# Side-chain replacements in a minibinder against a class II aldolase/adducin family protein

The binder covered a largely helical surface of its target, a class II aldolase/adducin family protein from Alphaproteobacteria. This surface joined a segment near the amino terminus with several later stretches of the chain, and it mixed nonpolar and charged side chains.

Target sequence: MELEIERTSLITATQTLDASGMNVGTTGNISVRTTGGMLITPTGIATSALRPEQMVGMQLDGSWDAAFRPSSEWEMHAEIYKAFPEAGAVVHAHPDHCVALSCLREPLPLFHYMVAGFGGDDVRCSGYALFASSELAKVAVVALKDRTACLLANHGMIAYGGDLDTALIRTIKLETLARQYLLARSAGTPVLIEGSEIPAIRGRYKNYGQQK

Starting binder, 69 residues: MSRRDDLDDLQAEKANIVERFRAVLARRRNSSDPDDPEDRARFFRELDRVLDEWEEVEMEIEAFEERRQ

Structure prediction before any mutation:
Amino acid sequence: MELEIERTSLITATQTLDASGMNVGTTGNISVRTTGGMLITPTGIATSALRPEQMVGMQLDGSWDAAFRPSSEWEMHAEIYKAFPEAGAVVHAHPDHCVALSCLREPLPLFHYMVAGFGGDDVRCSGYALFASSELAKVAVVALKDRTACLLANHGMIAYGGDLDTALIRTIKLETLARQYLLARSAGTPVLIEGSEIPAIRGRYKNYGQQK
Amino acid sequence: MSRRDDLDDLQAEKANIVERFRAVLARRRNSSDPDDPEDRARFFRELDRVLDEWEEVEMEIEAFEERRQ
Repeated sequence: MELEIERTSLITATQTLDASGMNVGTTGNISVRTTGGMLITPTGIATSALRPEQMVGMQLDGSWDAAFRPSSEWEMHAEIYKAFPEAGAVVHAHPDHCVALSCLREPLPLFHYMVAGFGGDDVRCSGYALFASSELAKVAVVALKDRTACLLANHGMIAYGGDLDTALIRTIKLETLARQYLLARSAGTPVLIEGSEIPAIRGRYKNYGQQK
Repeated sequence: MSRRDDLDDLQAEKANIVERFRAVLARRRNSSDPDDPEDRARFFRELDRVLDEWEEVEMEIEAFEERRQ
């Protein structure tokens, strides 16, 4: 079977994220970049029923010639790969705290230093677009400019990485931070770290040759 | 530590952290009672620890690569 390792990795990733509460299920989708395009999870097949032959190889223009239909949100993945050459894997899921924050249409702000690891002083929330639409792909790419993750308004989240493990870790990291942020909001007004502190946060790792 | 002077050492540390990440997630996936409060608390504690370690090594790799450019 062509790309058997990649197909198996997508299945394991989907199972792992669902067992971790990330809610990929039948409505979320995961892909990896390939030489000719991408390999993406199929539409409408339960996580427990996934088999390697059901992963769909596609060109980024949307063409495929496999027996199974790709995720209805394939265009969002394809547009991310076109816009961000460094992206090797993309995760779209509906974990509870990311979904809740997306329903506020608010960014995840720099309330915790780890937010800076996504590329800036926040994780943006996209504009609203109908699920599975070309417009959803457009608003996702906009929200991902200079960021490796975003919220999708009234919907869920996207995270990407140079490889599948990084995309998975960022998915779990984003949900963890979203939960902590919402807990902080429920207890009071979070005091944010100023974006001007980002160079200092990064400076702890720039002191080349200093041993710890 | 010489690991800050050698990208290969940082990449090896990252690979080890990723394997531990996979192990934490595999134990969660294979849990016989994932809703048990103690099992759930252990999972999140282990997860938080590995996330912190991953973030640190990832920032160190980024800083190393920026110095080489």

The binder's first helix lay against target Thr16, Asp165, Ile169 and Ile172, while its second ran past target Lys173 and Met114 to Arg202, Tyr205 and Lys206. Each mutant was made from, and compared with, the incumbent, the best design up to that point. All complexes were modeled, and the binding outcomes were predicted from them rather than measured.

## E60M

Scoring E60M suggested essentially unchanged binding. Binder Glu60, in the second helix, rested against target Tyr205, and methionine kept that contact while reaching Tyr208 in a target loop. The added aromatic contact brought no evident benefit, and the starting design remained the incumbent.

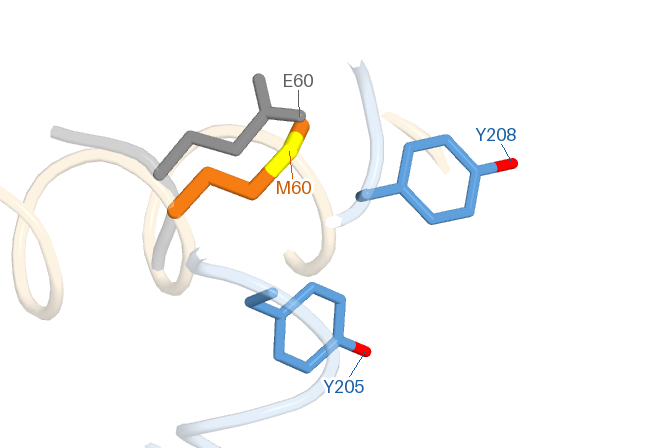
E60M beside target Tyr205 and Tyr208, with the old side chain gray, the new one orange and target residues blue. These views use one predicted model apiece and draw its polar contacts as dashes; only those that persist from model to model count as bonds in the text.

## V18K

The sequence containing V18K was predicted to bind far more loosely and was discarded. Binder Val18, in the first helix, sat against target Asp165. Lysine might have paired with that carboxylate, but the mutant could not be placed reliably. Possibly the site had little room for a long, charged side chain.

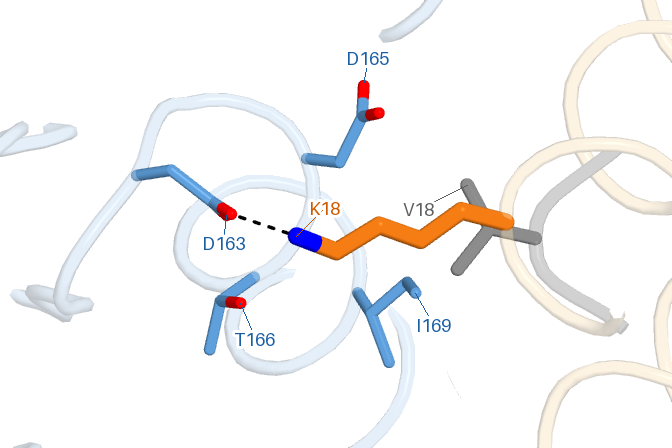
V18K with target Asp163, Asp165, Thr166 and Ile169.

## D5M/L47W

With D5M/L47W in place, the target was predicted to be engaged worse than by the incumbent. Binder position 5 made no persistent contact in either form. In the second helix, Leu47 touched target Ile172, and tryptophan added Ile169. These contacts did not explain the decline, and neither replacement was kept.

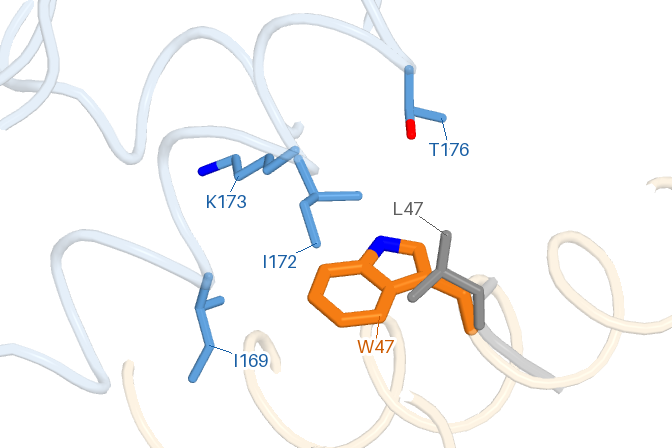
L47W with target Ile169, Ile172, Lys173 and Thr176.

## E62R/R67K

Modeling E62R/R67K suggested much poorer binding, and the pair was dropped. Binder Glu62 had formed a salt bridge with target Arg202, and binder Arg67 a hydrogen bond to the backbone of target Lys206. No dependable arrangement emerged for the mutant. Repulsion between the new arginine and target Arg202 was plausible, although neither replacement was tested alone.

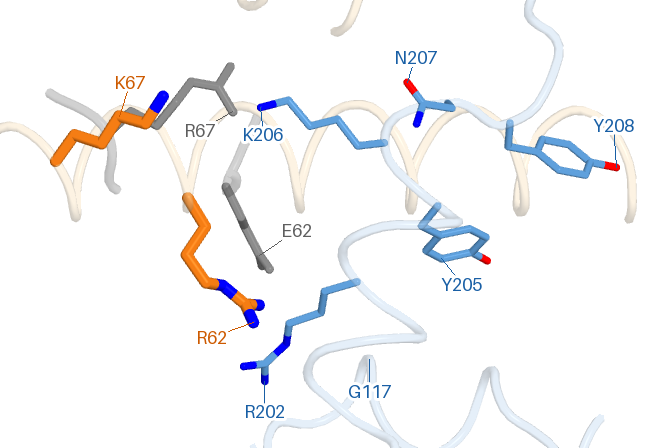
E62R/R67K near target Arg202, Tyr205 and Lys206.

## A63I

The A63I mutant was predicted to bind more tightly and became the incumbent. Late in the binder's second helix, Ala63 had touched only target Lys206, whereas isoleucine also reached Arg202 and Tyr205. Binder Glu58 and Glu66 gained salt bridges to target Arg170 and Arg202, respectively. The larger, branched side chain may have seated the helix better.

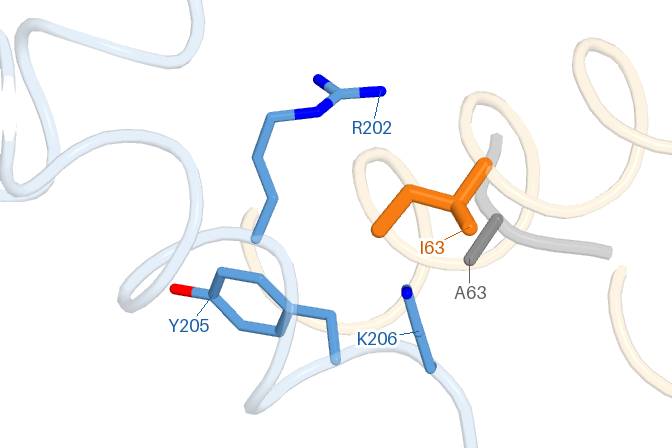
A63I with target Arg202, Tyr205 and Lys206.

## L47F/L51I

With L47F/L51I, modeled engagement fell below that of the incumbent, which was retained. Binder Phe47 preserved leucine's contact with target Ile172, while Ile51 kept target Lys173 but lost Thr176. Both positions stayed nonpolar, which pointed to shape as the difficulty without showing which replacement was responsible.

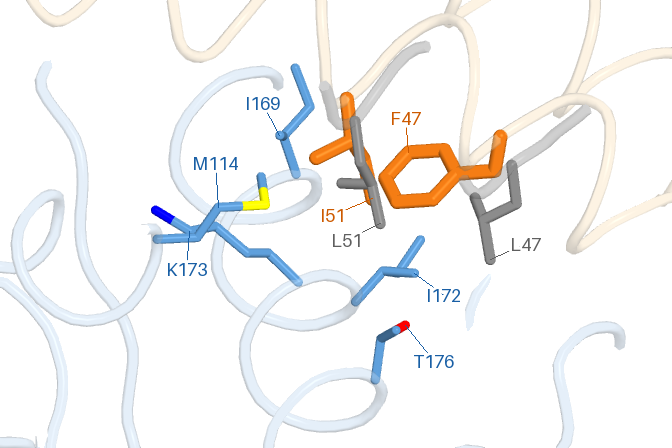
L47F/L51I near target Ile172, Lys173 and Thr176.

## L25F/E55M

Scoring L25F/E55M suggested better binding, and both replacements were carried forward. In the binder's first helix, Leu25 had contacted target Thr16 and Ile172; phenylalanine instead covered Thr16, Ala19 and Ser20. In the second, Glu55 had touched target Met114 and formed a salt bridge with Lys173; methionine lay against target Gly117, Phe118 and Lys173. Broader nonpolar packing may have outweighed the lost charge pair, though the two contributions could not be separated.

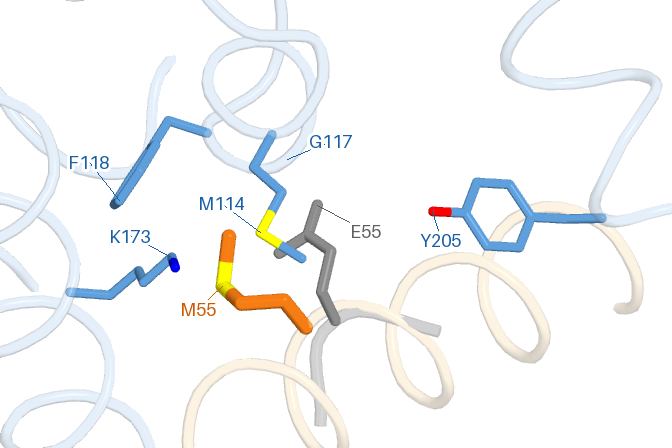
E55M near target Met114, Gly117, Phe118 and Lys173.

## V18I/M55Y

The sequence containing V18I/M55Y bound more loosely in the prediction and was set aside. Binder Ile18 met target Asp165 as valine had. Binder Tyr55 retained target Gly117 but exchanged Phe118 and Lys173 for Tyr113 and Met114. The rigid ring perhaps fitted less well than flexible methionine, although added bulk at position 18 could also have mattered.

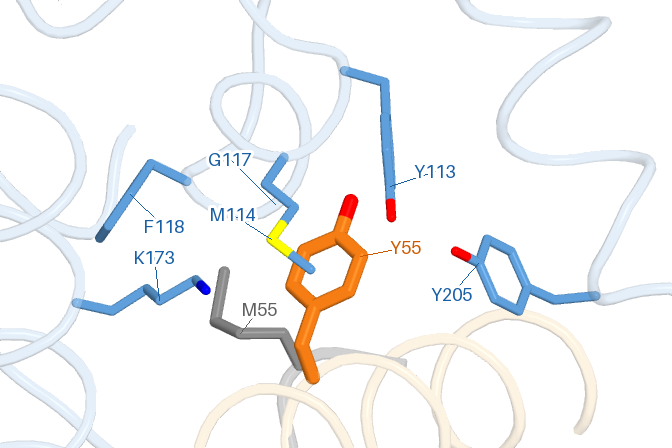
M55Y near target Tyr113, Met114, Gly117, Phe118 and Lys173.

## F21I/E62D

With F21I/E62D in place, predicted engagement was far worse, and the incumbent stood. In the binder's first helix, Phe21 had spanned target Leu168, Ile169 and Ile172, whereas isoleucine reached only Ile169. Shortening binder Glu62 to aspartate reduced its salt bridge with target Arg202 to a glancing contact. The binder also shifted, plausibly because both a hydrophobic and an electrostatic anchor had weakened.

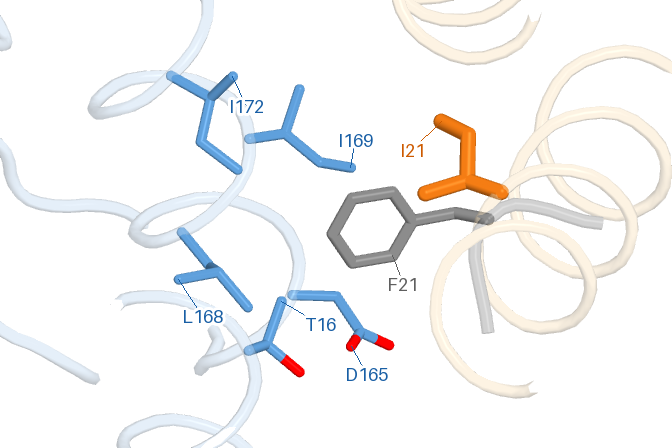
F21I near target Leu168, Ile169 and Ile172.

## E66F

The calculation for E66F indicated much poorer binding, and the replacement was rejected. Near the end of the binder's second helix, Glu66 had paired with target Arg202. Phenylalanine still lay against that arginine but offered no opposite charge, and binder Ile63 lost touch with target Tyr205 and Lys206. This single replacement implied that the salt bridge helped secure the helix end.

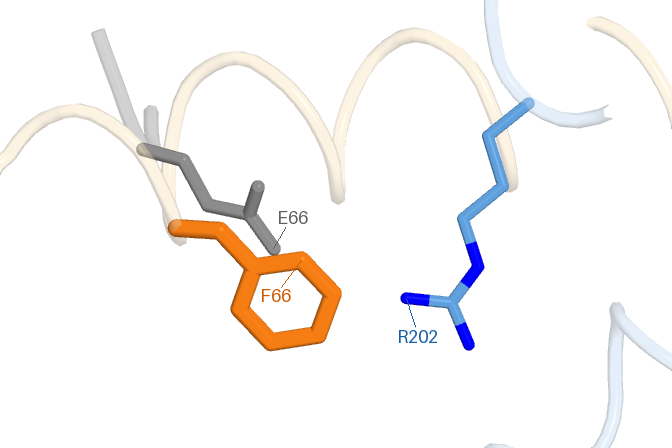
E66F beside target Arg202.

## E58W/E60N

The E58W/E60N mutant was predicted to bind far more loosely and was not retained. Binder Glu58 had formed a salt bridge with target Arg170, and Glu60 had leaned on target Tyr205. The mutant's placement was too uncertain to interpret. Because position 60 had tolerated methionine, losing the Arg170 pairing seemed the likelier cause, but asparagine could not be excluded.

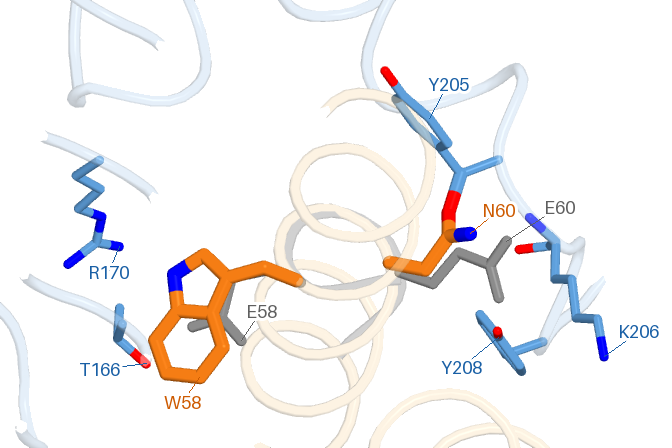
E58W/E60N near target Arg170, Tyr205 and Tyr208.

## E60M on the L25F/E55M/A63I background

With E60M introduced again, the target was predicted to be engaged about as well as by the incumbent. As before, the binder's methionine touched target Tyr208 in addition to Tyr205 without apparent advantage, so Glu60 stayed.

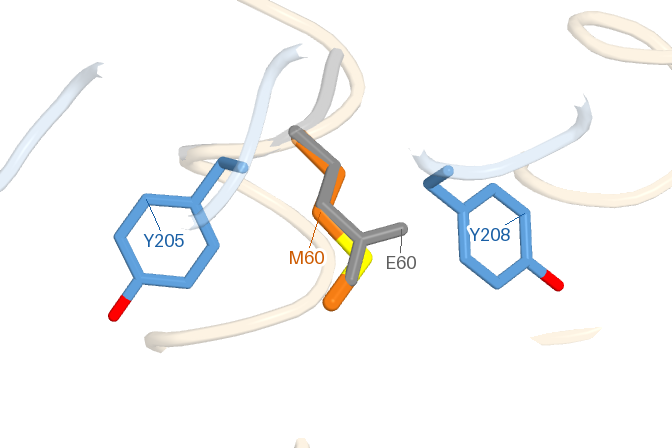
E60M with target Tyr205 and Tyr208.

## I63T

Scoring I63T suggested little change in binding, and isoleucine was kept. Binder Thr63 held target Arg202 but relinquished Tyr205 and Lys206. Meanwhile, binder Met59 left target Tyr205 and gained Ala116, Gly117 and Ile201, which may have compensated. Since threonine and isoleucine both branch at the beta carbon, shape may have mattered more here than hydrophobicity.

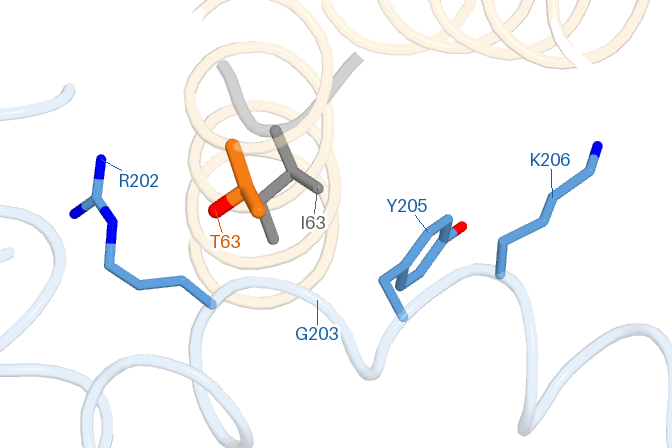
I63T near target Arg202, Tyr205 and Lys206.

## L51V/E56D

The sequence containing L51V/E56D was computed to bind more tightly and became the incumbent. Binder Val51 preserved leucine's contacts with target Ile169, Ile172 and Lys173. Binder Glu56 had hydrogen-bonded to target Tyr113 while resting on Tyr205; aspartate both touched and hydrogen-bonded to Tyr205. Binder Phe43, Phe44 and Leu47 gained contacts with target Ala19, Ser20 and Ile172, respectively. Together, the shorter side chains may have let the second helix settle closer.

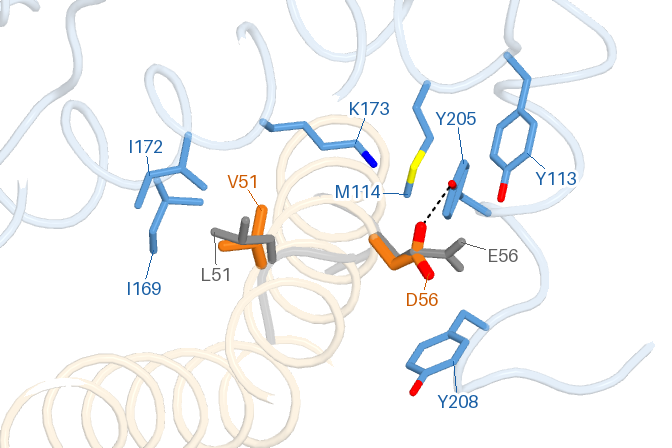
L51V/E56D near target Tyr113, Ile169, Ile172, Lys173 and Tyr205.

## R29F

With R29F in place, modeled engagement roughly matched the incumbent's. Binder Arg29, in the first helix, by then had no lasting target contact, and phenylalanine reached target Gln15. A ring against this polar side chain apparently added little, and arginine was retained.

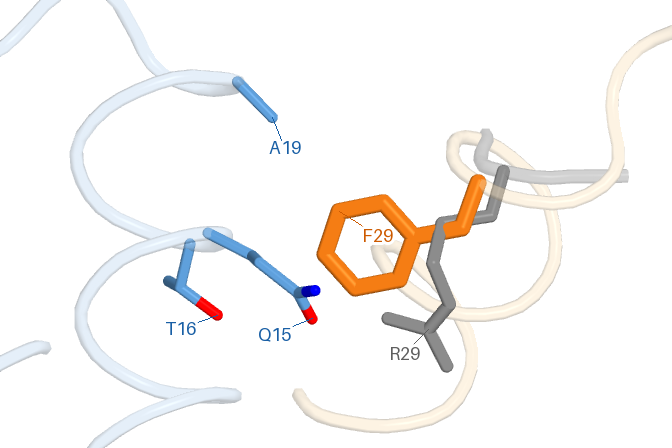
R29F with target Gln15, Thr16 and Ala19.

## R22H/E60M

Modeling R22H/E60M suggested about the same binding, leaving the incumbent in place. Histidine converted binder Arg22's salt bridge with target Asp165 into a hydrogen bond, while binder Met60 touched target Tyr205 and Tyr208, as glutamate now did. A polar partner therefore appeared sufficient for Asp165.

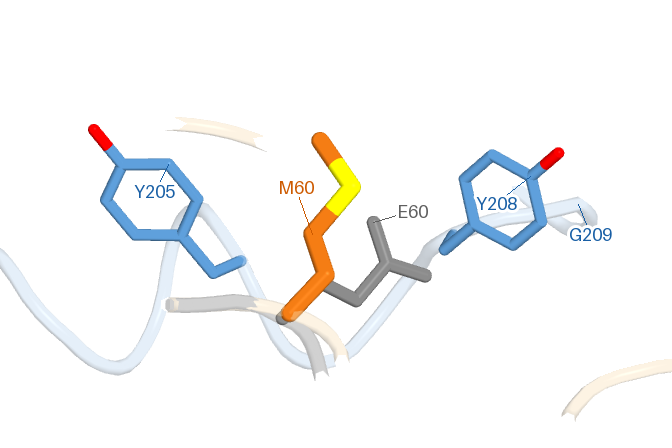
E60M with target Tyr205, Tyr208 and Gly209.

## L25F/L51V/E55M/E56D/A63I and the target's preferences

The best design combined these five replacements and was predicted to bind far better than the starting design, through a confidently modeled interface.

Final binder: MSRRDDLDDLQAEKANIVERFRAVFARRRNSSDPDDPEDRARFFRELDRVVDEWMDVEMEIEIFEERRQ

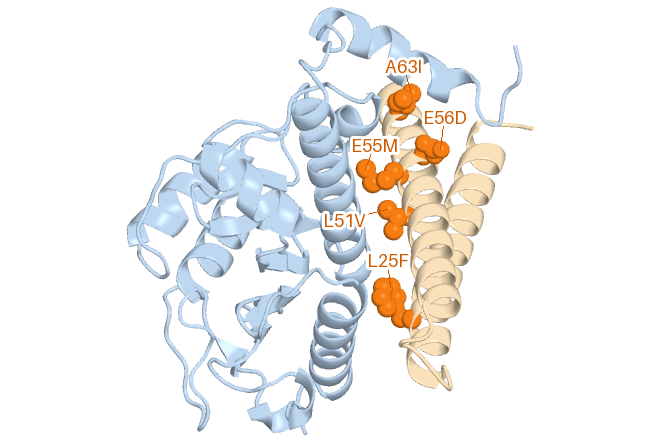
The final complex, with the target pale blue, the binder pale orange and side chains differing from the start as orange spheres.

The predictions favored a nonpolar center, with binder Phe21, Leu47, Val51 and Trp54 gathered around target Ile169 and Ile172. They also favored two replacements made together, an aromatic Phe25 over target Thr16, Ala19 and Ser20 and a flexible Met55 against target Gly117 and Phe118. Compact Val51 likewise succeeded alongside Asp56, a short hydrogen-bonding partner for target Tyr205. Binder position 63 suited a branched residue, either isoleucine or threonine.

Around this center, the models preferred glutamates at binder positions 58, 62 and 66, near target Arg170 and Arg202, although only position 66 was tested alone. Added nonpolar contact at binder positions 29 and 60 offered no clear gain. The predictions argued against lysine at position 18 and against giving up the Glu66 salt bridge; less directly, through paired replacements, they also disfavored removing the Phe21 ring or placing aromatic bulk at positions 47 and 55.